Q: A lone phenylalanine sits amid the largely helical site on IraP, an anti-adapter protein from Enterobacterales. The target sequence is: MLKPSVEASTEEKQLYGIKKAVIGLIEFVTTSLEQLGVDKLNEIVDPSLDELEVIIIELDKEASNYDDLNLRQALLLSRILISDIRQKNPEICAEGSRMLRRAQIL

The starting minibinder, built from two helices, is: MSRAERRRRFERRIIRFQYRLQLRGRRFVRRAKSSENGDDLEGLARLFRRIVTDAVEDGIEIIEEIEEEEEEEEEQ

Predicted starting complex, target first:
């Protein structure tokens, strides 16, 4: 049951919405990292990294209502990736990006 | 509004949300790749922040709208 069926409850649909938002954000960040490199991405987003982290924490609070371990792990990895981008750590950023793209959020 | 209508609206909003995020992300990356100076850097930073902020607000708003419609109460 990777996506909601006709029988899906409201809570299952809400969780699916959160997962879609997180997947979209992960794709945006990882694609930006891959296409621009850590140095250029950091230069652009450094003023906003604290704000991005706050946003991910807010999503994690919403996700905690649903007891979905894969989603919680993806959000944790996203916070770690933000820290790695802040530190301009290209080897670790590439690994984090790969792990996030392979996350089984759905 | 009926449950069936609320369900279809939810599905449309999720699809549209994902679509918009993908398109805006592609635009951001294209601009960033072609950037050559500091003027565009501030614009890129604002665009990145707006894309992320809008995506999260949209996602939370969709969830809150569903909860409000199901409860159908005045307390919100």
């Amino acid at each position: 049951m990777l996506k909601p069926s006709v029988e899906a409850s409201t809570e299952e649909k809400q969780l699916y919405g959160i997962k879609k938002a997180v997947i979209g954000l992960i794709e945006f960040v990882t694609t930006s990292l891959e296409q621009l490199g850590v140095d250029k991405l950091n230069e652009i987003v450094d003023p906003s990294l604290d704000e991005l982290e706050v946003i991910i924490i807010e999503l994690d609070k919403e996700a905690s209502n649903y007891d979905d371990l894969n989603l919680r792990q993806a959000l944790l990895l996203s916070r770690i990736l933000i820290s790695d981008i802040r530190q301009k750590n290209p080897e670790i950023c590439a690994e984090g990006s790969r792990m996030l793209r392979r996350a089984q959020i759905l | 509004m009926s449950r069936a209508e609320r369900r279809r609206r939810f599905e449309r909003r999720i699809i549209r949300f994902q679509y918009r995020l993908q398109l805006r992300g592609r635009r951001f990356v294209r601009r960033a790749k072609s950037s050559e100076n500091g003027d565009d850097l501030e614009g890129l930073a604002r665009l990145f922040r707006r894309i992320v902020t809008d995506a999260v607000e949209d996602g939370i708003e969709i969830i809150e709208e569903i909860e409000e419609e199901e409860e159908e109460e005045e307390e919100q």

How are its variants judged?

A: Structures and outcomes alike are computed rather than measured, by comparing predicted interfaces. Each step mutates the best binder so far, called the reference. Mutated residues are always the binder's, and the residues they touch are the target's.

Q: What does Lys33Glu/Phe48Trp do?

A: The start has no reliable pose, so neither old residue has known partners. The pair is expected to hurt. The variant's placement is also uncertain, leaving no contacts to explain why.

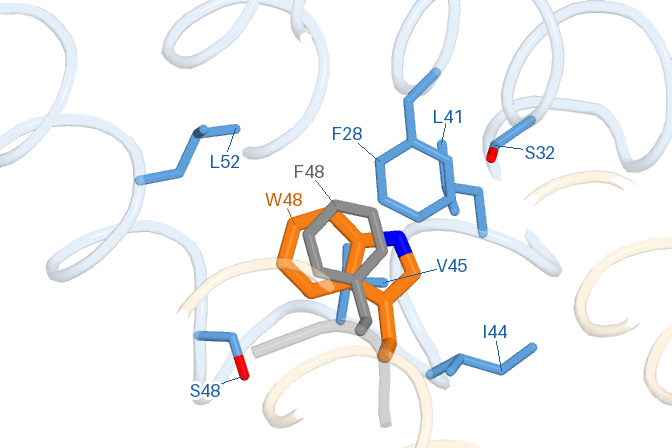
Phe48Trp near target Phe28, Val45 and Ser48, with the old side chain gray, the new one orange and target residues blue. Only one of the repeated predictions is pictured each time, with dashes for its possible hydrogen bonds; some don't hold up in repeat predictions, and the text doesn't count them.

Q: And Arg7Lys/Phe48Met, from the same start?

A: It comes out behind in the prediction. Again there is no dependable pose to interpret.

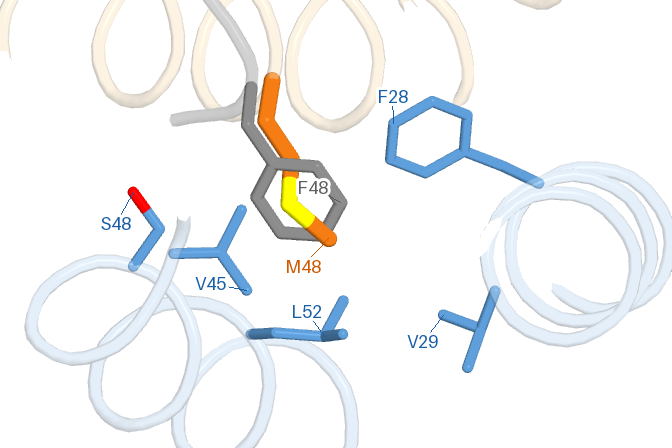
Phe48Met near target Phe28, Val45 and Leu52.

Q: What about Gly25Met/Ile66Asn, one mutation in each helix?

A: This is predicted to be advantageous and becomes the reference. A pose emerges, with Met25 against target Phe28 and Thr31, and Asn66 just grazing Lys13. Methionine plausibly supplies nonpolar surface that glycine lacks and favors a helix, though neither mutation appears alone.

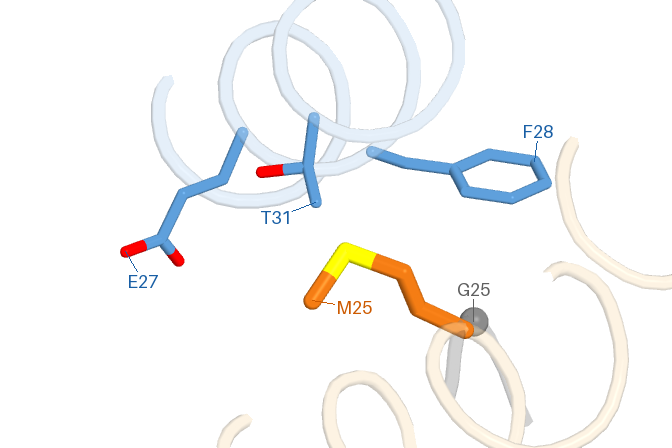
Gly25Met beside target Glu27, Phe28 and Thr31.

Q: Binder Glu11 rests against target Lys3, and Glu70 forms a salt bridge with Lys13. What follows from Glu11Leu/Glu70Leu?

A: The variant is predicted to bind more weakly, and its pose becomes uncertain. Removing acids beside two target lysines probably sacrifices favorable electrostatics.

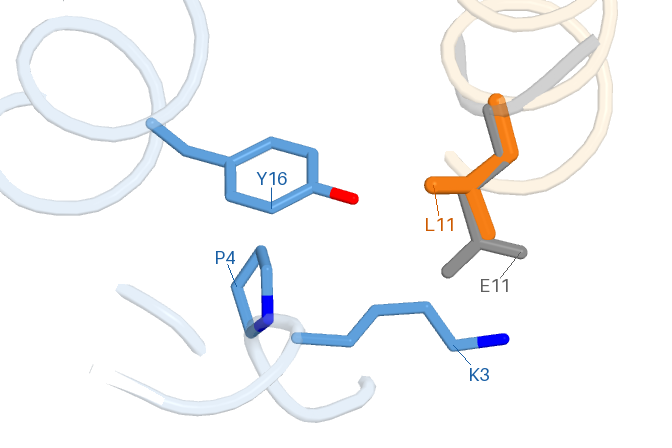
Glu11Leu laid onto the earlier pose, near target Lys3, Pro4 and Tyr16.

Q: Take Leu41Gln/Glu67Tyr. Leu41 touches Glu43 and Ile44, while Glu67 touches Thr10 and hydrogen-bonds to Gln14.

A: That is predicted to be very damaging, and no trustworthy pose remains. Glutamine may cover target Ile44 poorly, or tyrosine may be too bulky near Thr10.

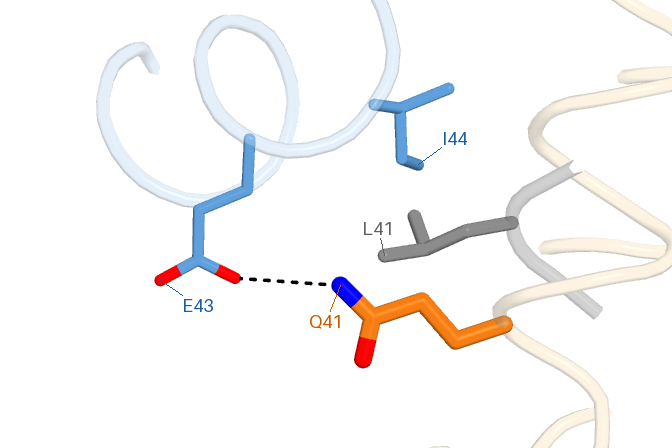
Leu41Gln beside target Glu43 and Ile44.

Q: Binder Gly59 has no consistent partner, and Ile63 lies against Gln14 and Gly17. How does Gly59Ile/Ile63Asn fare?

A: It comes out far ahead in the prediction and is carried forward. Ile59 covers target Gly17 and Ala21, while Asn63 keeps only Gln14. Binder Met25 also reaches Glu27 and Phe48 reaches Ser48, though Val56 leaves Ile55. Those tiny target residues leave a hollow that isoleucine probably fills, but the gain belongs to the pair.

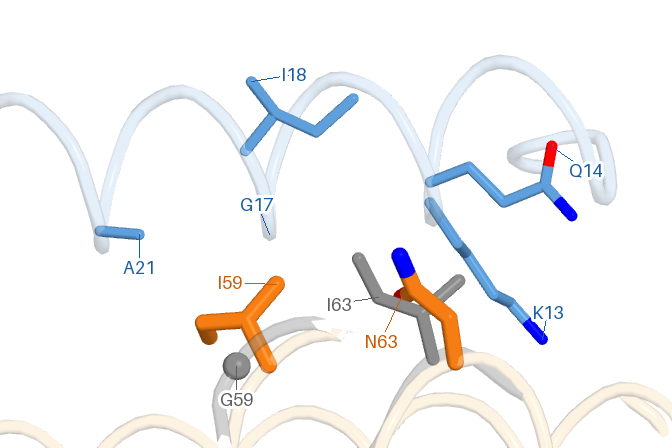
Gly59Ile and Ile63Asn facing target Gln14, Gly17, Ile18 and Ala21.

Q: What of Phe17Asn/Ala32Val? Phe17 touches Ala21, and Ala32 meets Leu36 and makes a backbone hydrogen bond to Lys40.

A: The pair is expected to hurt badly, and the pose is no longer reliable. Branched valine may crowd a close backbone approach, and asparagine is a poor helix former.

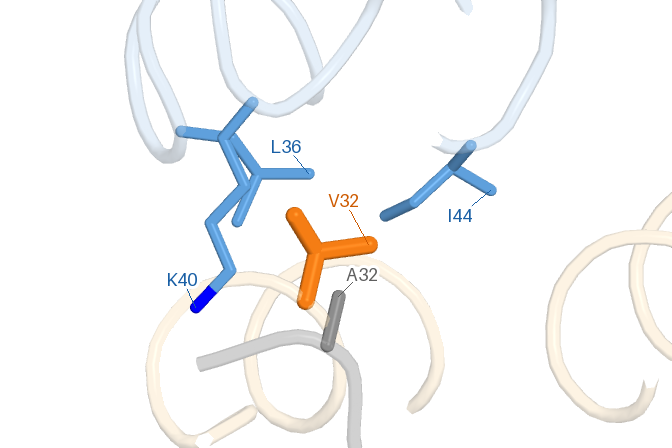
Ala32Val laid onto the earlier pose, near target Leu36, Lys40 and Ile44.

Q: Binder Asn63 touches Gln14, and Glu70 bonds with Thr10 and Lys13. What happens with Asn63Leu/Glu70Asp?

A: This is predicted to strengthen binding, so it becomes the reference. Leu63 still meets Gln14, and Asp70 retains both the hydrogen bond and the salt bridge. Binder Val56 regains Ile55, Asn66 settles against Lys13 and Glu67 against Thr10, while Met25 loses Glu27. Leucine's nonpolar surface or the shorter acid may seat this helix better.

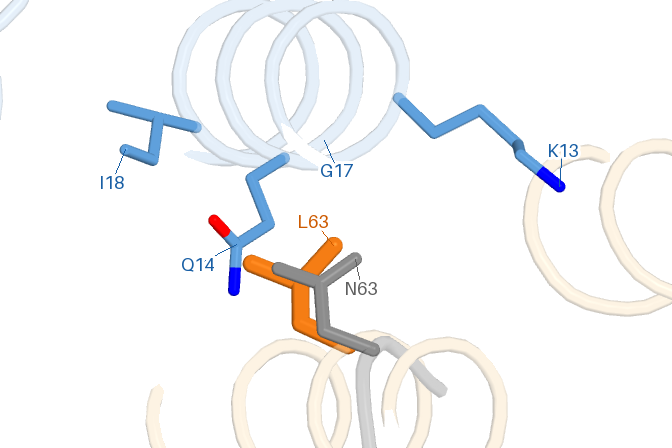
Asn63Leu near target Gln14, Gly17 and Ile18.

Q: Consider Phe28Trp/Lys33Leu. The binder's Phe28 touches the target's own Phe28 and Ile44, and Lys33 hydrogen-bonds to Gln35.

A: Binding is predicted to weaken. Trp28 additionally reaches target Leu36, Leu41 and Val45, and binder Val29 gains Ser32, but Leu33 trades Gln35 for Leu36. The larger ring may strain the fit despite touching more.

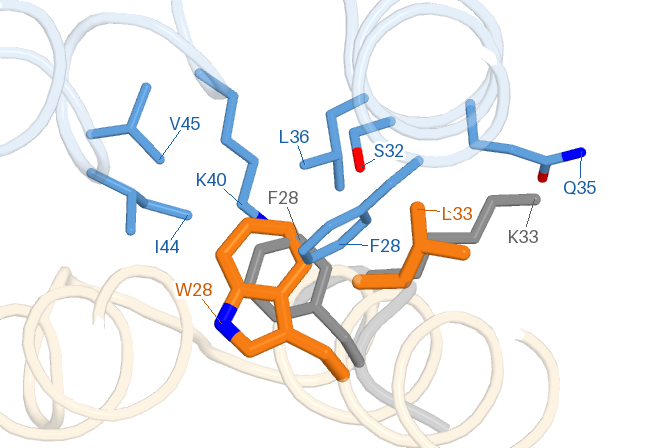
Phe28Trp and Lys33Leu near target Phe28, Gln35, Leu36 and Ile44.

Q: And Leu21Phe/Leu41Tyr, where Leu21 lies over Gly24 and Leu41 against Glu43 and Ile44?

A: It falls far behind in the prediction. Phe21 adds target Leu25 and Phe28, and Tyr41 adds Lys40. These contacts don't explain the loss, though rigid rings might hold the helices off the surface.

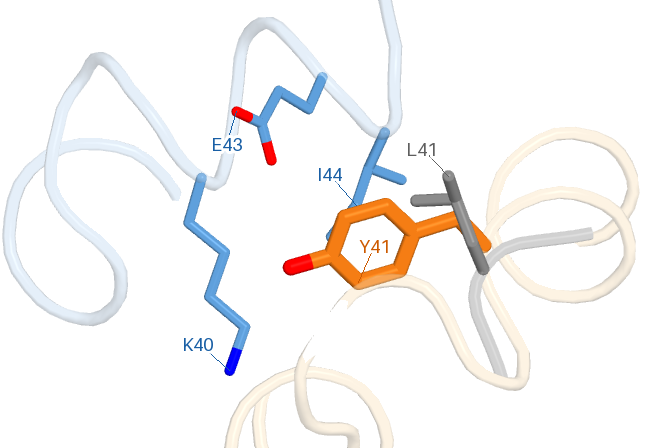
Leu41Tyr beside target Lys40, Glu43 and Ile44.

Q: Binder Val29 and Lys33 both touch Gln35. What does Val29Ile/Lys33Leu give?

A: It is predicted to be tolerated, with no gain, so the reference stays. Ile29 adds Thr31 and Ser32, and Leu33 again shifts to Leu36. That points to tryptophan as the earlier problem, unless isoleucine compensates here.

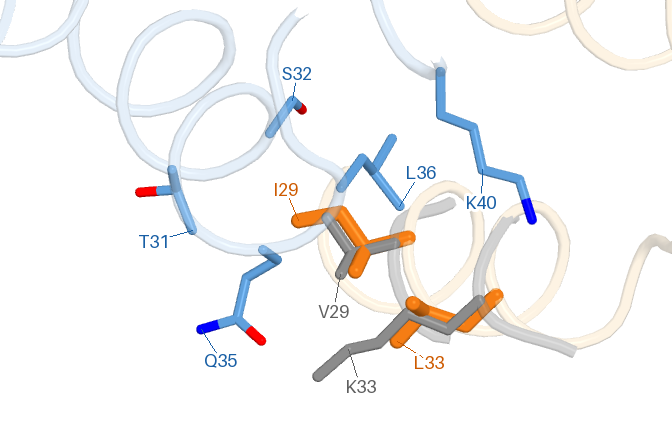
Val29Ile and Lys33Leu near target Thr31, Ser32, Gln35 and Leu36.

Q: How about Gln18Glu/Glu67Ala, with Gln18 against Lys20 and Glu67 against Thr10?

A: The prediction is about level. Glu18 makes a salt bridge with Lys20, while Ala67 only brushes Thr10 and Gln14. Exposed salt bridges often add little because water competes, or the two effects may cancel.

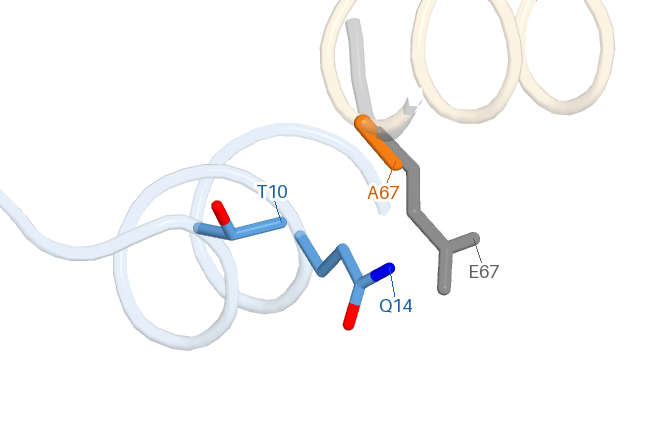
Glu67Ala near target Thr10 and Gln14.

Q: Binder Asn66 hydrogen-bonds to Lys13. What if Asn66Ala/Glu67Ala trims both it and its neighbor on Thr10?

A: Little change is expected. Both alanines hardly reach the target, and binder Leu63 gains Gly17. The original side chains seem dispensable.

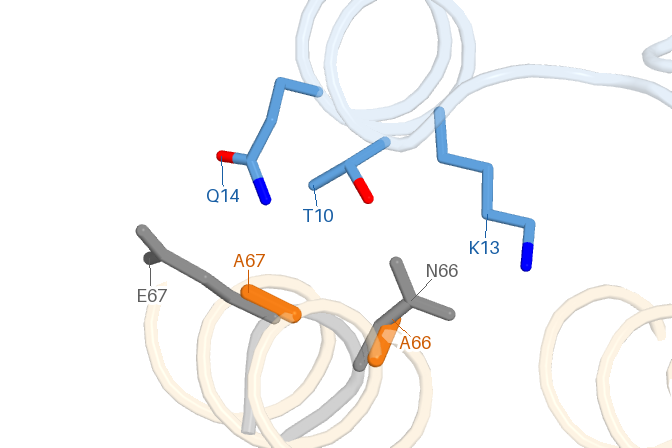
Asn66Ala and Glu67Ala near target Thr10, Lys13 and Gln14.

Q: And Phe17Ala/Gln18Glu, at the positions touching Ala21 and Lys20?

A: This is predicted to be neutral. Ala17 has no lasting contact, and Glu18 again pairs with Lys20. Binder Arg49 leaves its Glu51 salt bridge for Ser48, Val56 gains Leu25, and Leu63 gains Gly17. The ring appears optional, so its removal alone is unlikely to explain Phe17Asn/Ala32Val.

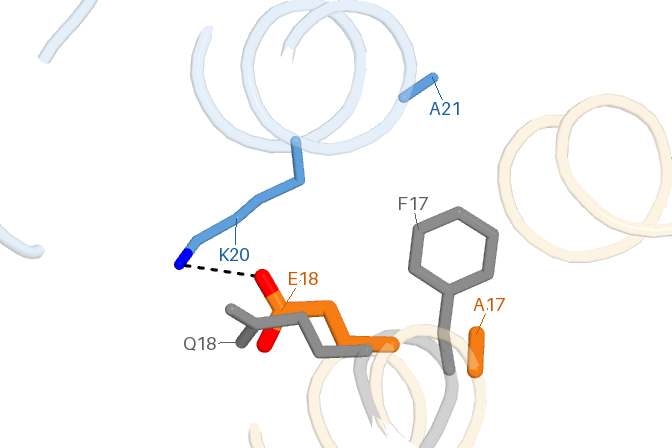
Phe17Ala and Gln18Glu beside target Lys20 and Ala21.

Q: What comes of Glu11Ser/Leu44Ile? Glu11 touches Lys3, and Leu44 touches target Ile44.

A: It is predicted to bind far more weakly, with no dependable pose. As with leucine at binder position 11, losing the acid may matter, but isoleucine's branching could also disturb the packing.

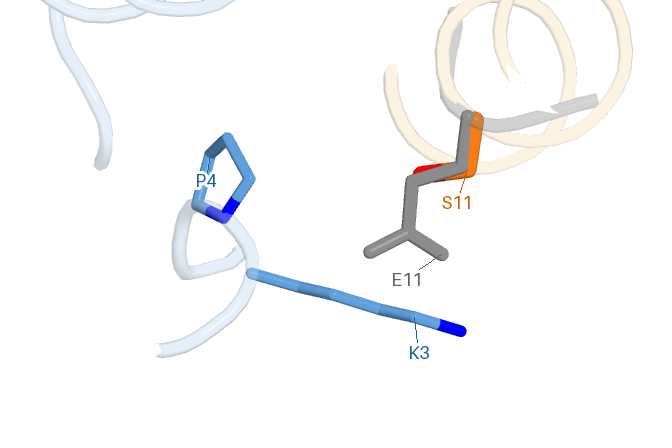
Glu11Ser laid onto the earlier pose, near target Lys3 and Pro4.

Q: Binder Arg3 rests on Val6, and Val56 on Ile55. What about Arg3Glu/Val56Thr?

A: The prediction puts it far behind. Glu3 skims target Glu7, and Thr56 still meets Ile55. Binder Phe10 loses Tyr16 and Glu67 loses Thr10, although Leu63 gains a backbone hydrogen bond to Gln14. Charge repulsion and a hydroxyl against a nonpolar patch are both plausible causes.

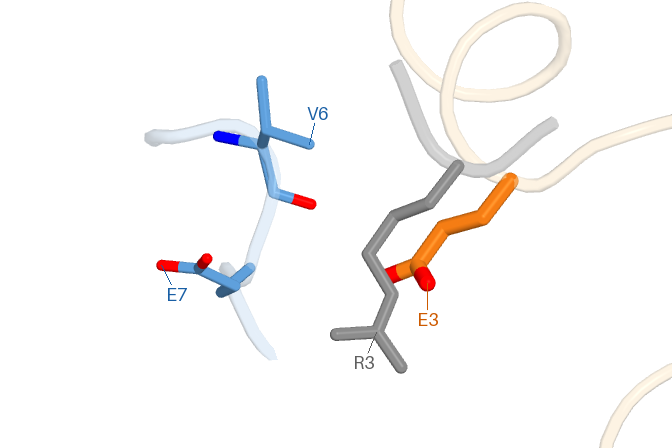
Arg3Glu near target Val6 and Glu7.

Q: Take Phe10Trp/Phe48Tyr. Phe10 touches Lys13 and Tyr16, and Phe48 touches target Phe28, Val45 and Ser48.

A: This is expected to hurt greatly. Trp10 loses Tyr16, Tyr48 loses Ser48, and binder Glu67 leaves Thr10. Both sites may suit phenylalanine's shape, which fits the earlier results at position 48, though that position never changes alone.

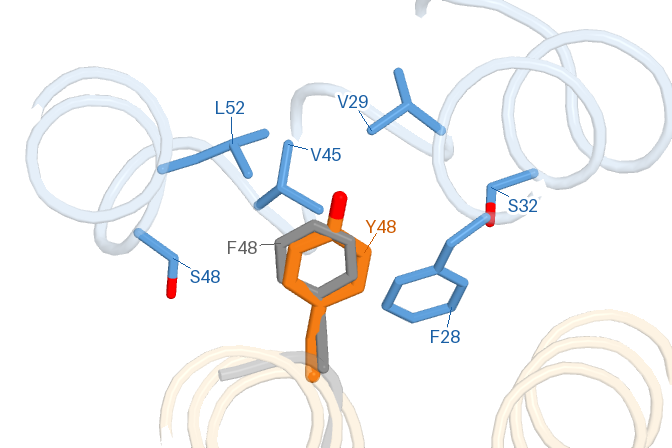
Phe48Tyr near target Phe28, Val45, Ser48 and Leu52.

Q: What does Arg7Ala/Leu63Ile do, with Arg7 on Ser5 and Val6, and Leu63 on Gln14?

A: It comes out roughly even in the prediction. Ala7 keeps Val6, Ile63 adds Gly17, and binder Ile14 gains Tyr16. Isoleucine seems to serve as well as leucine, suggesting that Ile59 drove the earlier large gain.

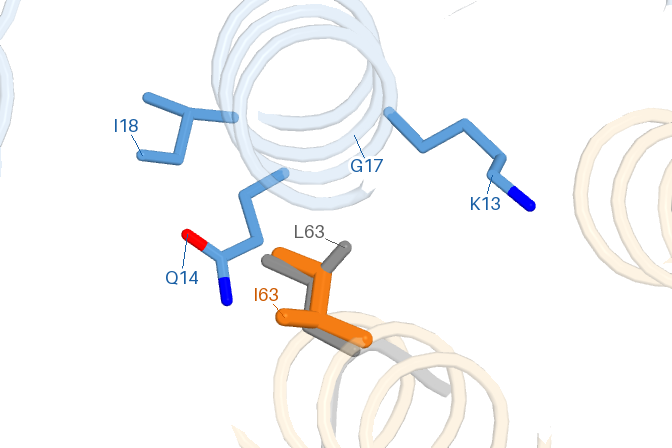
Leu63Ile near target Gln14, Gly17 and Ile18.

Q: Which design is best overall?

A: The reference established by Asn63Leu/Glu70Asp, which differs from the start by Gly25Met/Gly59Ile/Ile63Leu/Ile66Asn/Glu70Asp. It has a confidently modelled interface and is predicted to bind much more tightly than the start. Its sequence is: MSRAERRRRFERRIIRFQYRLQLRMRRFVRRAKSSENGDDLEGLARLFRRIVTDAVEDIIEILEENEEEDEEEEEQ

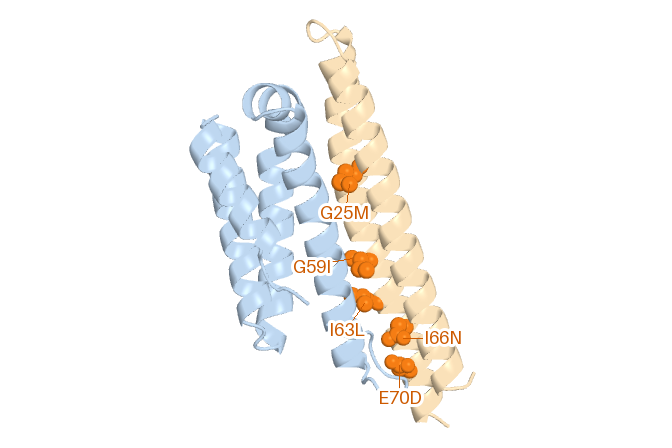
The final complex, with the target pale blue, the binder pale orange and side chains that differ from the start as orange spheres.

Q: What does this target want from a binder?

A: The predictions favor a snug nonpolar core, with binder Met25, Phe28, Phe48, Ile51 and Val52 around target Phe28. Binder Ile59 covers target Gly17 and Ala21, with leucine or isoleucine at 63 nearby. They also favor keeping binder Leu41 and Leu44 on target Ile44, Val56 on Ile55, Phe10 on Tyr16 and a small Ala32 by Leu36. Acids suit binder positions 11 and 70, near target Lys3 and Lys13, while positions 7, 17, 66 and 67 accept alanine.

With the caveat that every step pairs two mutations, the predictions argue against larger rings at binder positions 10, 21, 28, 41 and 48, polar replacements at 41 and 56, and an acid facing target Glu7.